Target, an OmpA-like domain-containing protein from an unclassified Acinetobacter: MIPVNFRLNTQFSLNQAEQQIIDAVLKNRIIEFESGSAILAASGVQILDEMAVVLKRVRGKKVKILGHTDSSGDADKNIILSQQRADAVKTYLIHKNIPAESLSTEGLGSNKPVADNTTSEGRKKNRRIEFEVL

Starting nanobody (both chains are numbered sequentially, without an antibody numbering scheme): QVQLQESGGGLVQAGGSLRLSCAASGITGIVLAMAWYRQTPGKQRERIAIIFSLGNIQYVDSVKGRFTISRDDAKNTMYLQMNSLIPEDTAVYYCNLAQQRGGEMEKFWGRGTQVTVSS

Modelled complex:
């Protein structure tokens, strides 16, 4: 019988490779929405078209779509907005024939910053969508 | 006007259970989310559970595995099943609803219901 920890190590290794491919689609780009909304901007649609191609290569894996905001405004409204944005991304990818069951969403609001919220540049980096291979 | 009425609070011994209800009326927009918050004296309200319109659910770590949020859309009612209660769960519990109306997100609050967990 193969130990459970051996299975987990194999899955972790495989997810790293798929994660790197997914991260490469997003490198230095932001999936943008119209201000204060979950309506995808044209540049965001272009990135998601590329992401859909890559996601078809990772068939059999589940991917979590994480929505983030900067720290501006009401923190509880930001949770809801980030969830709406993650859901809009999922809906778009389903339209591009990614299986719905392979995608999940989580809105994190401003709880997981990656940059300085006191600067305009940092807030722009925090207003982001991430993809996590599960 | 959206109105929220919590019920089901009370006094319970540690290890016990309670089920809170939040009945919503007067909804005039698209419901985006409903949530449970709690507040102890001297602290800010903390969101402990949220259920989004598409059914996604989030909990804070301190209640995961003990509390379950659910809703009955036909009755416009949200529930919080609270199991394995501990004295640290003592708080006023508030219902919150967020709706989209026009271009704005509106949030509404209930009056709150007291939960007291004795050791």
């Amino acid at each position: 019988m193969i130990p459970v920890n051996f299975r987990l190590n194999t899955q972790f290794s495989l997810n790293q490779a798929e994660q790197q491919i997914i991260d490469a689609v997003l490198k230095n780009r932001i999936i943008e929405f119209e201000s204060g909304s979950a309506i995808l901007a044209a540049s965001g649609v272009q990135i998601l078209d590329e992401m859909a191609v890559v996601l078809k290569r990772v068939r059999g894996k589940k991917v979590k779509i994480l929505g983030h905001t900067d720290s501006s405004g009401d923190a509880d409204k930001n949770i809801i907005l980030s969830q709406q944005r993650a859901d809009a991304v999922k809906t778009y990818l389903i339209h591009k024939n990614i299986p719905a069951e392979s995608l999940s969403t989580e809105g994190l609001g401003s709880n997981k910053p990656v940059a300085d919220n006191t600067t305009s540049e940092g807030r722009k980096k925090n207003r982001r969508i991430e993809f996590e291979v599960l | 006007q959206v109105q929220l009425q919590e019920s089901g609070g009370g006094l319970v011994q540690a290890g016990g259970s309670l089920r809170l209800s939040c009945a919503a009326s007067g909804i005039t927009g698209i419901v985006l989310a409903m949530a449970w918050y709690r507040q102890t004296p001297g602290k800010q309200r903390e969101r402990i559970a949220i259920i989004f319109s598409l059914g996604n659910i989030q909990y804070v770590d301190s209640v995961k595995g003990r509390f379950t949020i659910s809703r009955d859309d036909a009755k416009n009612t949200m529930y919080l099943q609270m199991n394995s209660l501990i004295p640290e769960d003592t708080a006023v519990y508030y219902c919150n609803l967020a709706q989209q109306r026009g271009g704005e997100m509106e949030k509404f609050w209930g009056r709150g219901t007291q939960v007291t967990v004795s050791s």

All structures and effects on binding described here were computed, and none was measured.

## Mutant 1

The starting design, the first baseline, received L32->T/A98->G. L32 in CDR1 had rested against target I80 and Q84, while A98 in CDR3 only grazed I80. The result was a large predicted loss. The model could not place the binder reliably, so no new contacts could be read. Both changes removed nonpolar surface near target I80, which may have mattered, but their effects could not be separated.

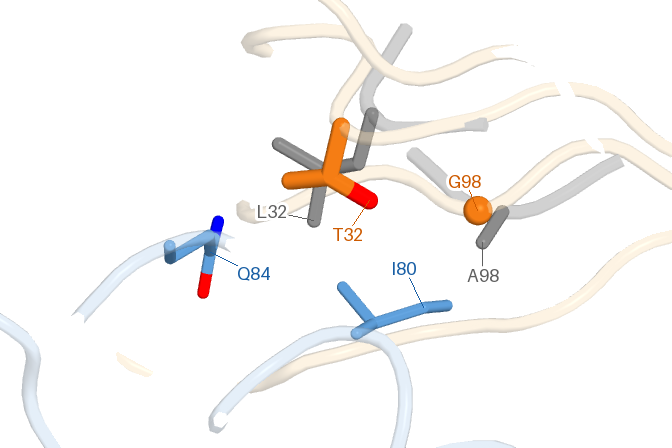
L32->T/A98->G near target I80 and Q84, with old side chains in gray, new ones in orange and target residues in blue. These views use one predicted model apiece and draw its polar contacts as dashes; only those that persist from model to model count as bonds in the text.

## Mutant 2

A98->Y enlarged the binder residue that had scarcely reached target I80. This mutant was more likely to bind, by the model, and became the baseline. Y98 lay against I80, although binder K107 stopped leaning on target K77. The aromatic ring probably covered hydrophobic surface that alanine had left exposed.

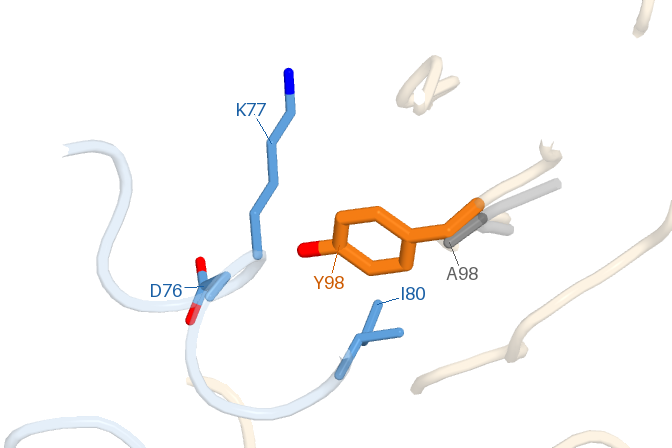
A98->Y with target D76, K77 and I80.

## Mutant 3

In L54->Y/K107->H, the CDR2 leucine had touched target D87, and the CDR3 lysine had formed a salt bridge with target D74. The predicted effect was strongly negative, and the baseline was kept. Y54 still met D87, but H107 found no stable partner. Histidine is shorter than lysine and mostly uncharged, so the missing salt bridge was a plausible cost, though the bulkier Y54 may also have contributed.

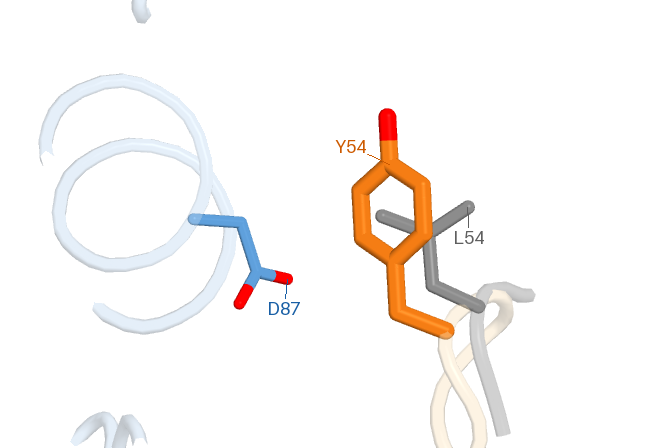
L54->Y beside target D87.

## Mutant 4

F52->M/Y98->N replaced two aromatic binder residues. F52 in CDR2 had spanned target I79, I80 and Q83, and Y98 had covered I80. The pair was predicted to be highly deleterious and was dropped. No dependable binding arrangement emerged. Taking both rings off the target's helical isoleucines probably left too little hydrophobic contact, but neither change was tested alone.

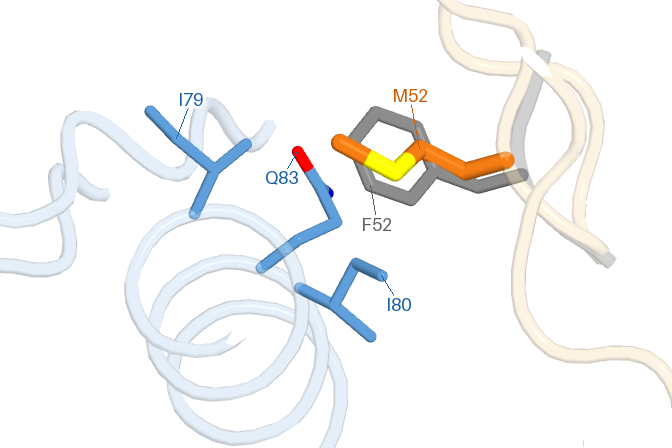
F52->M with target I79, I80 and Q83.

## Mutant 5

K107->F was made alone, at the binder lysine paired with target D74. By the model, the mutant was less likely to bind, and the baseline stood. F107 settled against target K77. A ring can pack along the aliphatic part of a lysine, but in this Y98 background that contact apparently did not make up for the salt bridge.

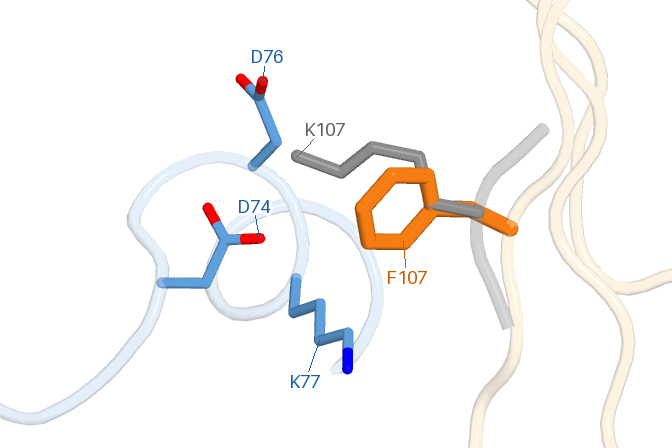
K107->F with target D74, D76 and K77.

## Mutant 6

L54->Y/Y98->R altered the binder residues lying against target D87 and I80, respectively. A large predicted loss followed, and neither change was retained. The position of the binder was too uncertain for contacts to be assigned. A charged arginine may have been a poor cover for I80. However, Y54 had also been present in mutant 3 and could have contributed to both losses.

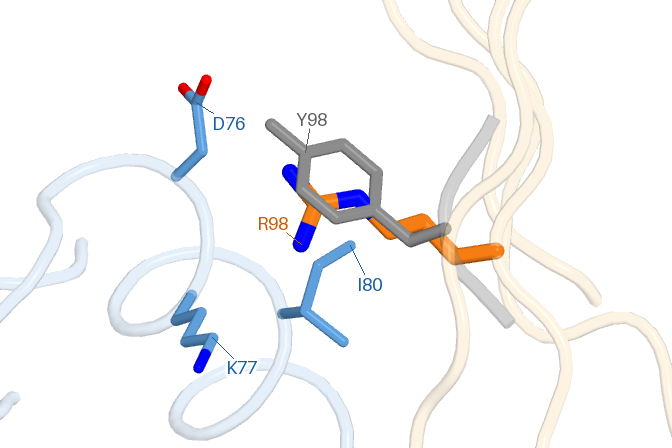
Y98->R with target D76, K77 and I80.

## Mutant 7

Two CDR2 changes were combined in F52->L/N56->Q. F52 had contacted target I79, I80 and Q83, while N56 had touched Q83 and hydrogen-bonded to T105 on a target strand. The mutant was far less likely to bind, by the model, and was set aside.

L52 kept I79 and Q83 but no longer reached I80. The longer Q56 stayed against Q83 and hydrogen-bonded to target D87 in place of T105. Binder L54 left D87, and binder Y98 gained hydrogen bonds to target D74 and D76. These new polar contacts apparently could not replace the lost packing and the link to the strand.

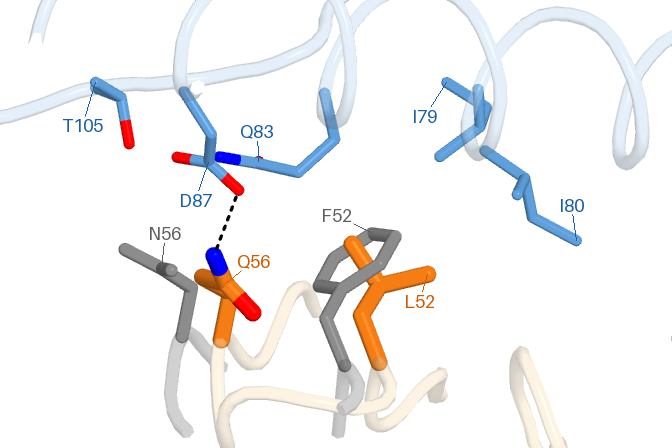
F52->L/N56->Q with target I79, I80, Q83, D87 and T105.

## Mutant 8

I50->L/Y98->L involved two binder residues near target I80, which I50 in CDR2 had only brushed and Y98 had packed against. The predicted effect was sharply negative, leaving the baseline unchanged. The model offered no reliable complex, so contacts could not explain the result. Both new residues were hydrophobic, which suggested that shape mattered here as well as nonpolar character.

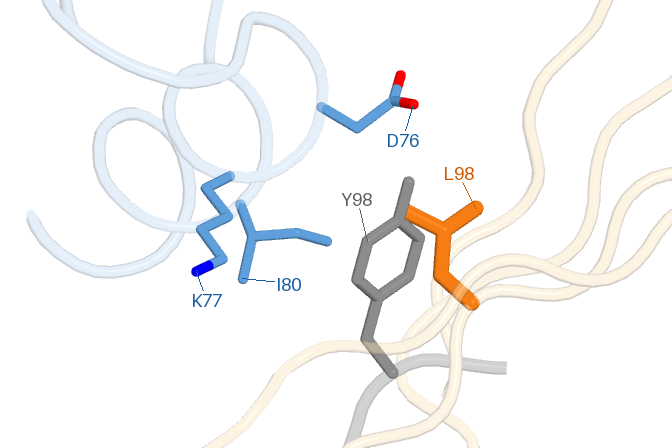
Y98->L with target D76, K77 and I80.

## Mutant 9

L32->M/Y98->F made conservative changes at two binder residues that both touched target I80 in the baseline. The outcome was a predicted loss, and the mutant was not kept. F98 retained I80 and also met target D76, whereas M32 lay against Q84 instead of I80. The cost could have come from that shift or from removing the tyrosine hydroxyl.

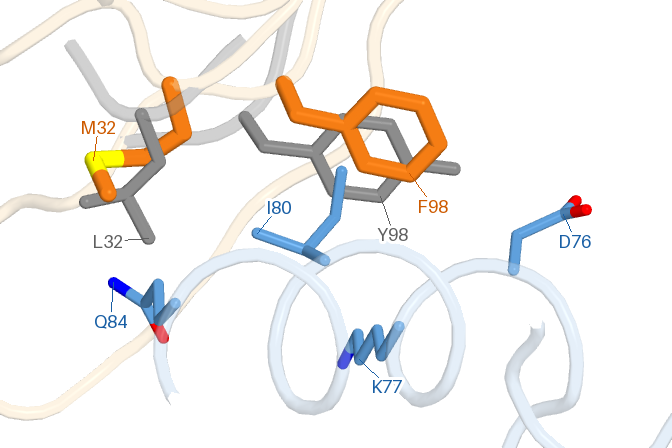
L32->M/Y98->F with target D76, K77, I80 and Q84.

## Mutant 10

In L32->E/L54->I, the binder leucines being replaced had rested on target I80 and D87, respectively. This combination was predicted to be strongly deleterious and was discarded. E32 hydrogen-bonded to target Q84 but left I80, and I54 remained on D87. Binder N56 gained a hydrogen bond to D87 while losing its packing on Q83, and binder F52 lost target I79. A carboxylate beside the hydrophobic patch was a likely liability, although the β-branched I54 may also have disturbed CDR2.

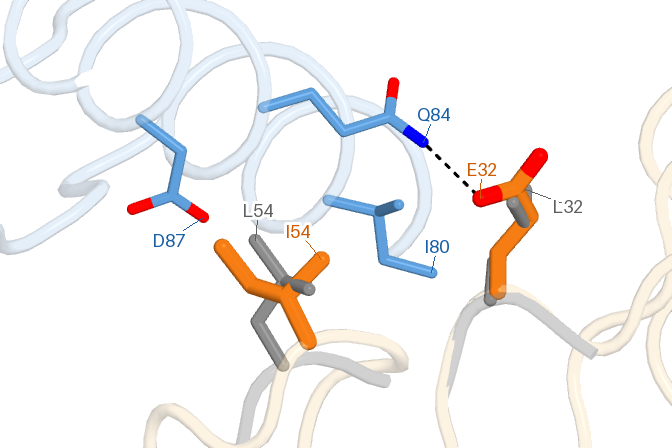
L32->E/L54->I with target I80, Q84 and D87.

## Mutant 11

N56->T/Y98->V introduced two β-branched binder residues. N56 had touched target Q83 and hydrogen-bonded to T105, and Y98 had lain on I80. The model rated this mutant much less likely to bind, so the baseline remained. T56 kept Q83 without the bond to T105, and V98 still touched I80. Either the missing link to the strand or the smaller cover over I80 could have been responsible.

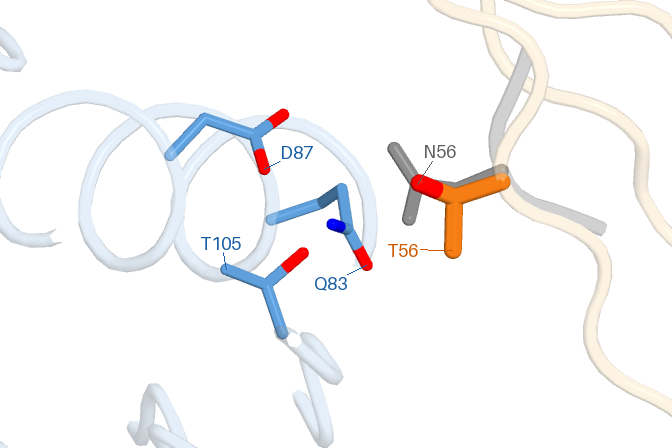
N56->T with target Q83, D87 and T105.

## Mutant 12

F52->L/L54->N changed the CDR2 ring that spanned target I79, I80 and Q83, together with the leucine beside target D87. The predicted effect was negative, and neither change was carried forward.

L52 touched only Q83, and N54 hydrogen-bonded to D87. Binder N56 exchanged its original bond to target T105 for bonds to the T105 backbone and to Q83, while binder R47 added packing on target D76. As in mutant 7, extra hydrogen bonds did not appear to compensate for leucine's shorter reach across the isoleucines.

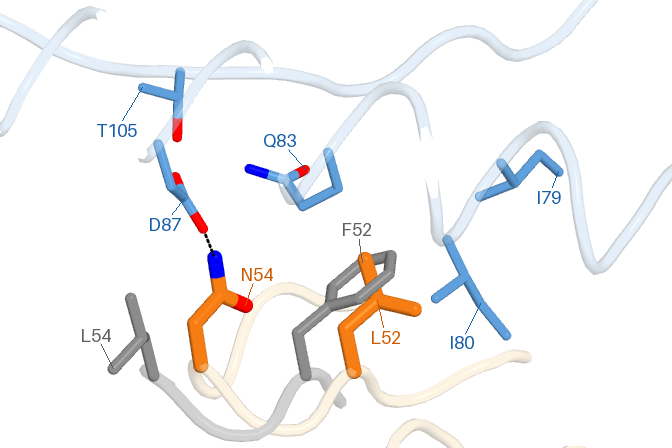
F52->L/L54->N with target I79, I80, Q83, D87 and T105.

## Mutant 13

L54->M was tested alone, at the binder residue adjoining target D87. It was predicted to be neutral, and the baseline was unchanged. M54 packed against D87 as leucine had, consistent with one flexible nonpolar side chain standing in for another of similar size.

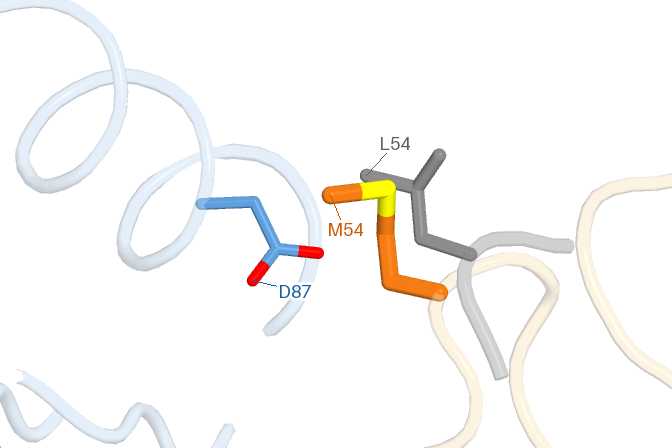
L54->M beside target D87.

## Mutant 14

L54->M/N56->S paired the same methionine with a smaller residue at binder position 56. L54 had contacted target D87, and N56 had packed on Q83 and hydrogen-bonded to T105. This gave a predicted gain, and both changes entered the baseline.

M54 stayed on D87, and S56 hydrogen-bonded to both Q83 and T105, while binder K107 lost its salt bridge to target D74. Because L54->M alone had been neutral, the gain probably came from serine, alone or in concert with methionine. Its small hydroxyl side chain seemed well placed to link the target's helix and strand.

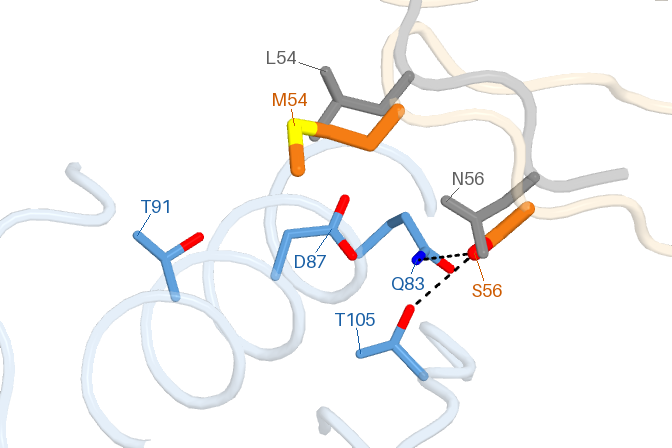
L54->M/N56->S with target Q83, D87, T91 and T105.

## Mutant 15

Y98->A/K107->F restored the original alanine and revisited the CDR3 phenylalanine. Binder Y98 had covered target I80, while K107 by now made only glancing contact with target D74 and D76. The pair was predicted to be beneficial and became the baseline.

A98 hardly reached I80, but F107 lay across target D76, K77 and I80, and binder I50 also closed onto I80. In mutant 5, with Y98 present, F107 had reached only K77, so alanine probably freed room for the ring. The lysine also no longer had a salt bridge to lose, and CDR2 differed, so the gain could not be assigned to either change alone.

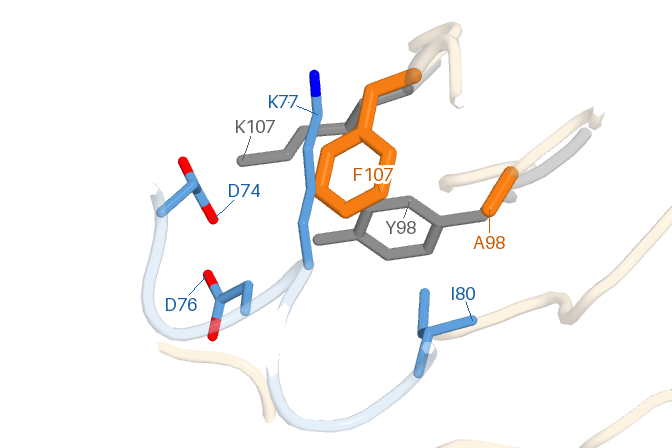
Y98->A/K107->F with target D74, D76, K77 and I80.

## Final design

Mutant 15 was the best design overall. It differed from the start by L54->M/N56->S/K107->F and was far more likely to bind, by the model, with a confidently predicted interface.

Final sequence: QVQLQESGGGLVQAGGSLRLSCAASGITGIVLAMAWYRQTPGKQRERIAIIFSMGSIQYVDSVKGRFTISRDDAKNTMYLQMNSLIPEDTAVYYCNLAQQRGGEMEFFWGRGTQVTVSS

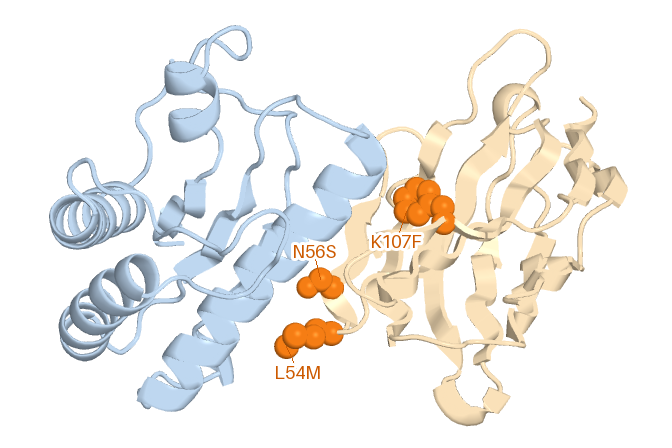
The final complex, with the target in pale blue, the binder in pale orange and side chains that differ from the start as orange spheres.

The predictions favored a hydrophobic enclosure around target I80, built from binder L32, A33, I50, F52, M105 and F107. F52 also covered target I79 and Q83. In CDR3, an aromatic ring reaching I80 was favored, either Y98 or, in the best design, F107 beside a small A98.

At the edges, the predictions favored serine at binder position 56, linking target Q83 and T105, and accepted leucine or methionine at 54, against D87. Other polar contacts came from binder residues that were never varied. Framework Y37 and R47 held target D76 by a hydrogen bond and a salt bridge, while Q58 and the M105 backbone hydrogen-bonded to the target's G107 backbone and K77, respectively.

The predictions argued against replacing binder L32 or F52, placing polar or charged residues at 32 or 98, using tyrosine at 54, and combining rings at 98 and 107, although most of this evidence came from paired changes. New hydrogen bonds did not rescue any mutant that gave up packing on target I80.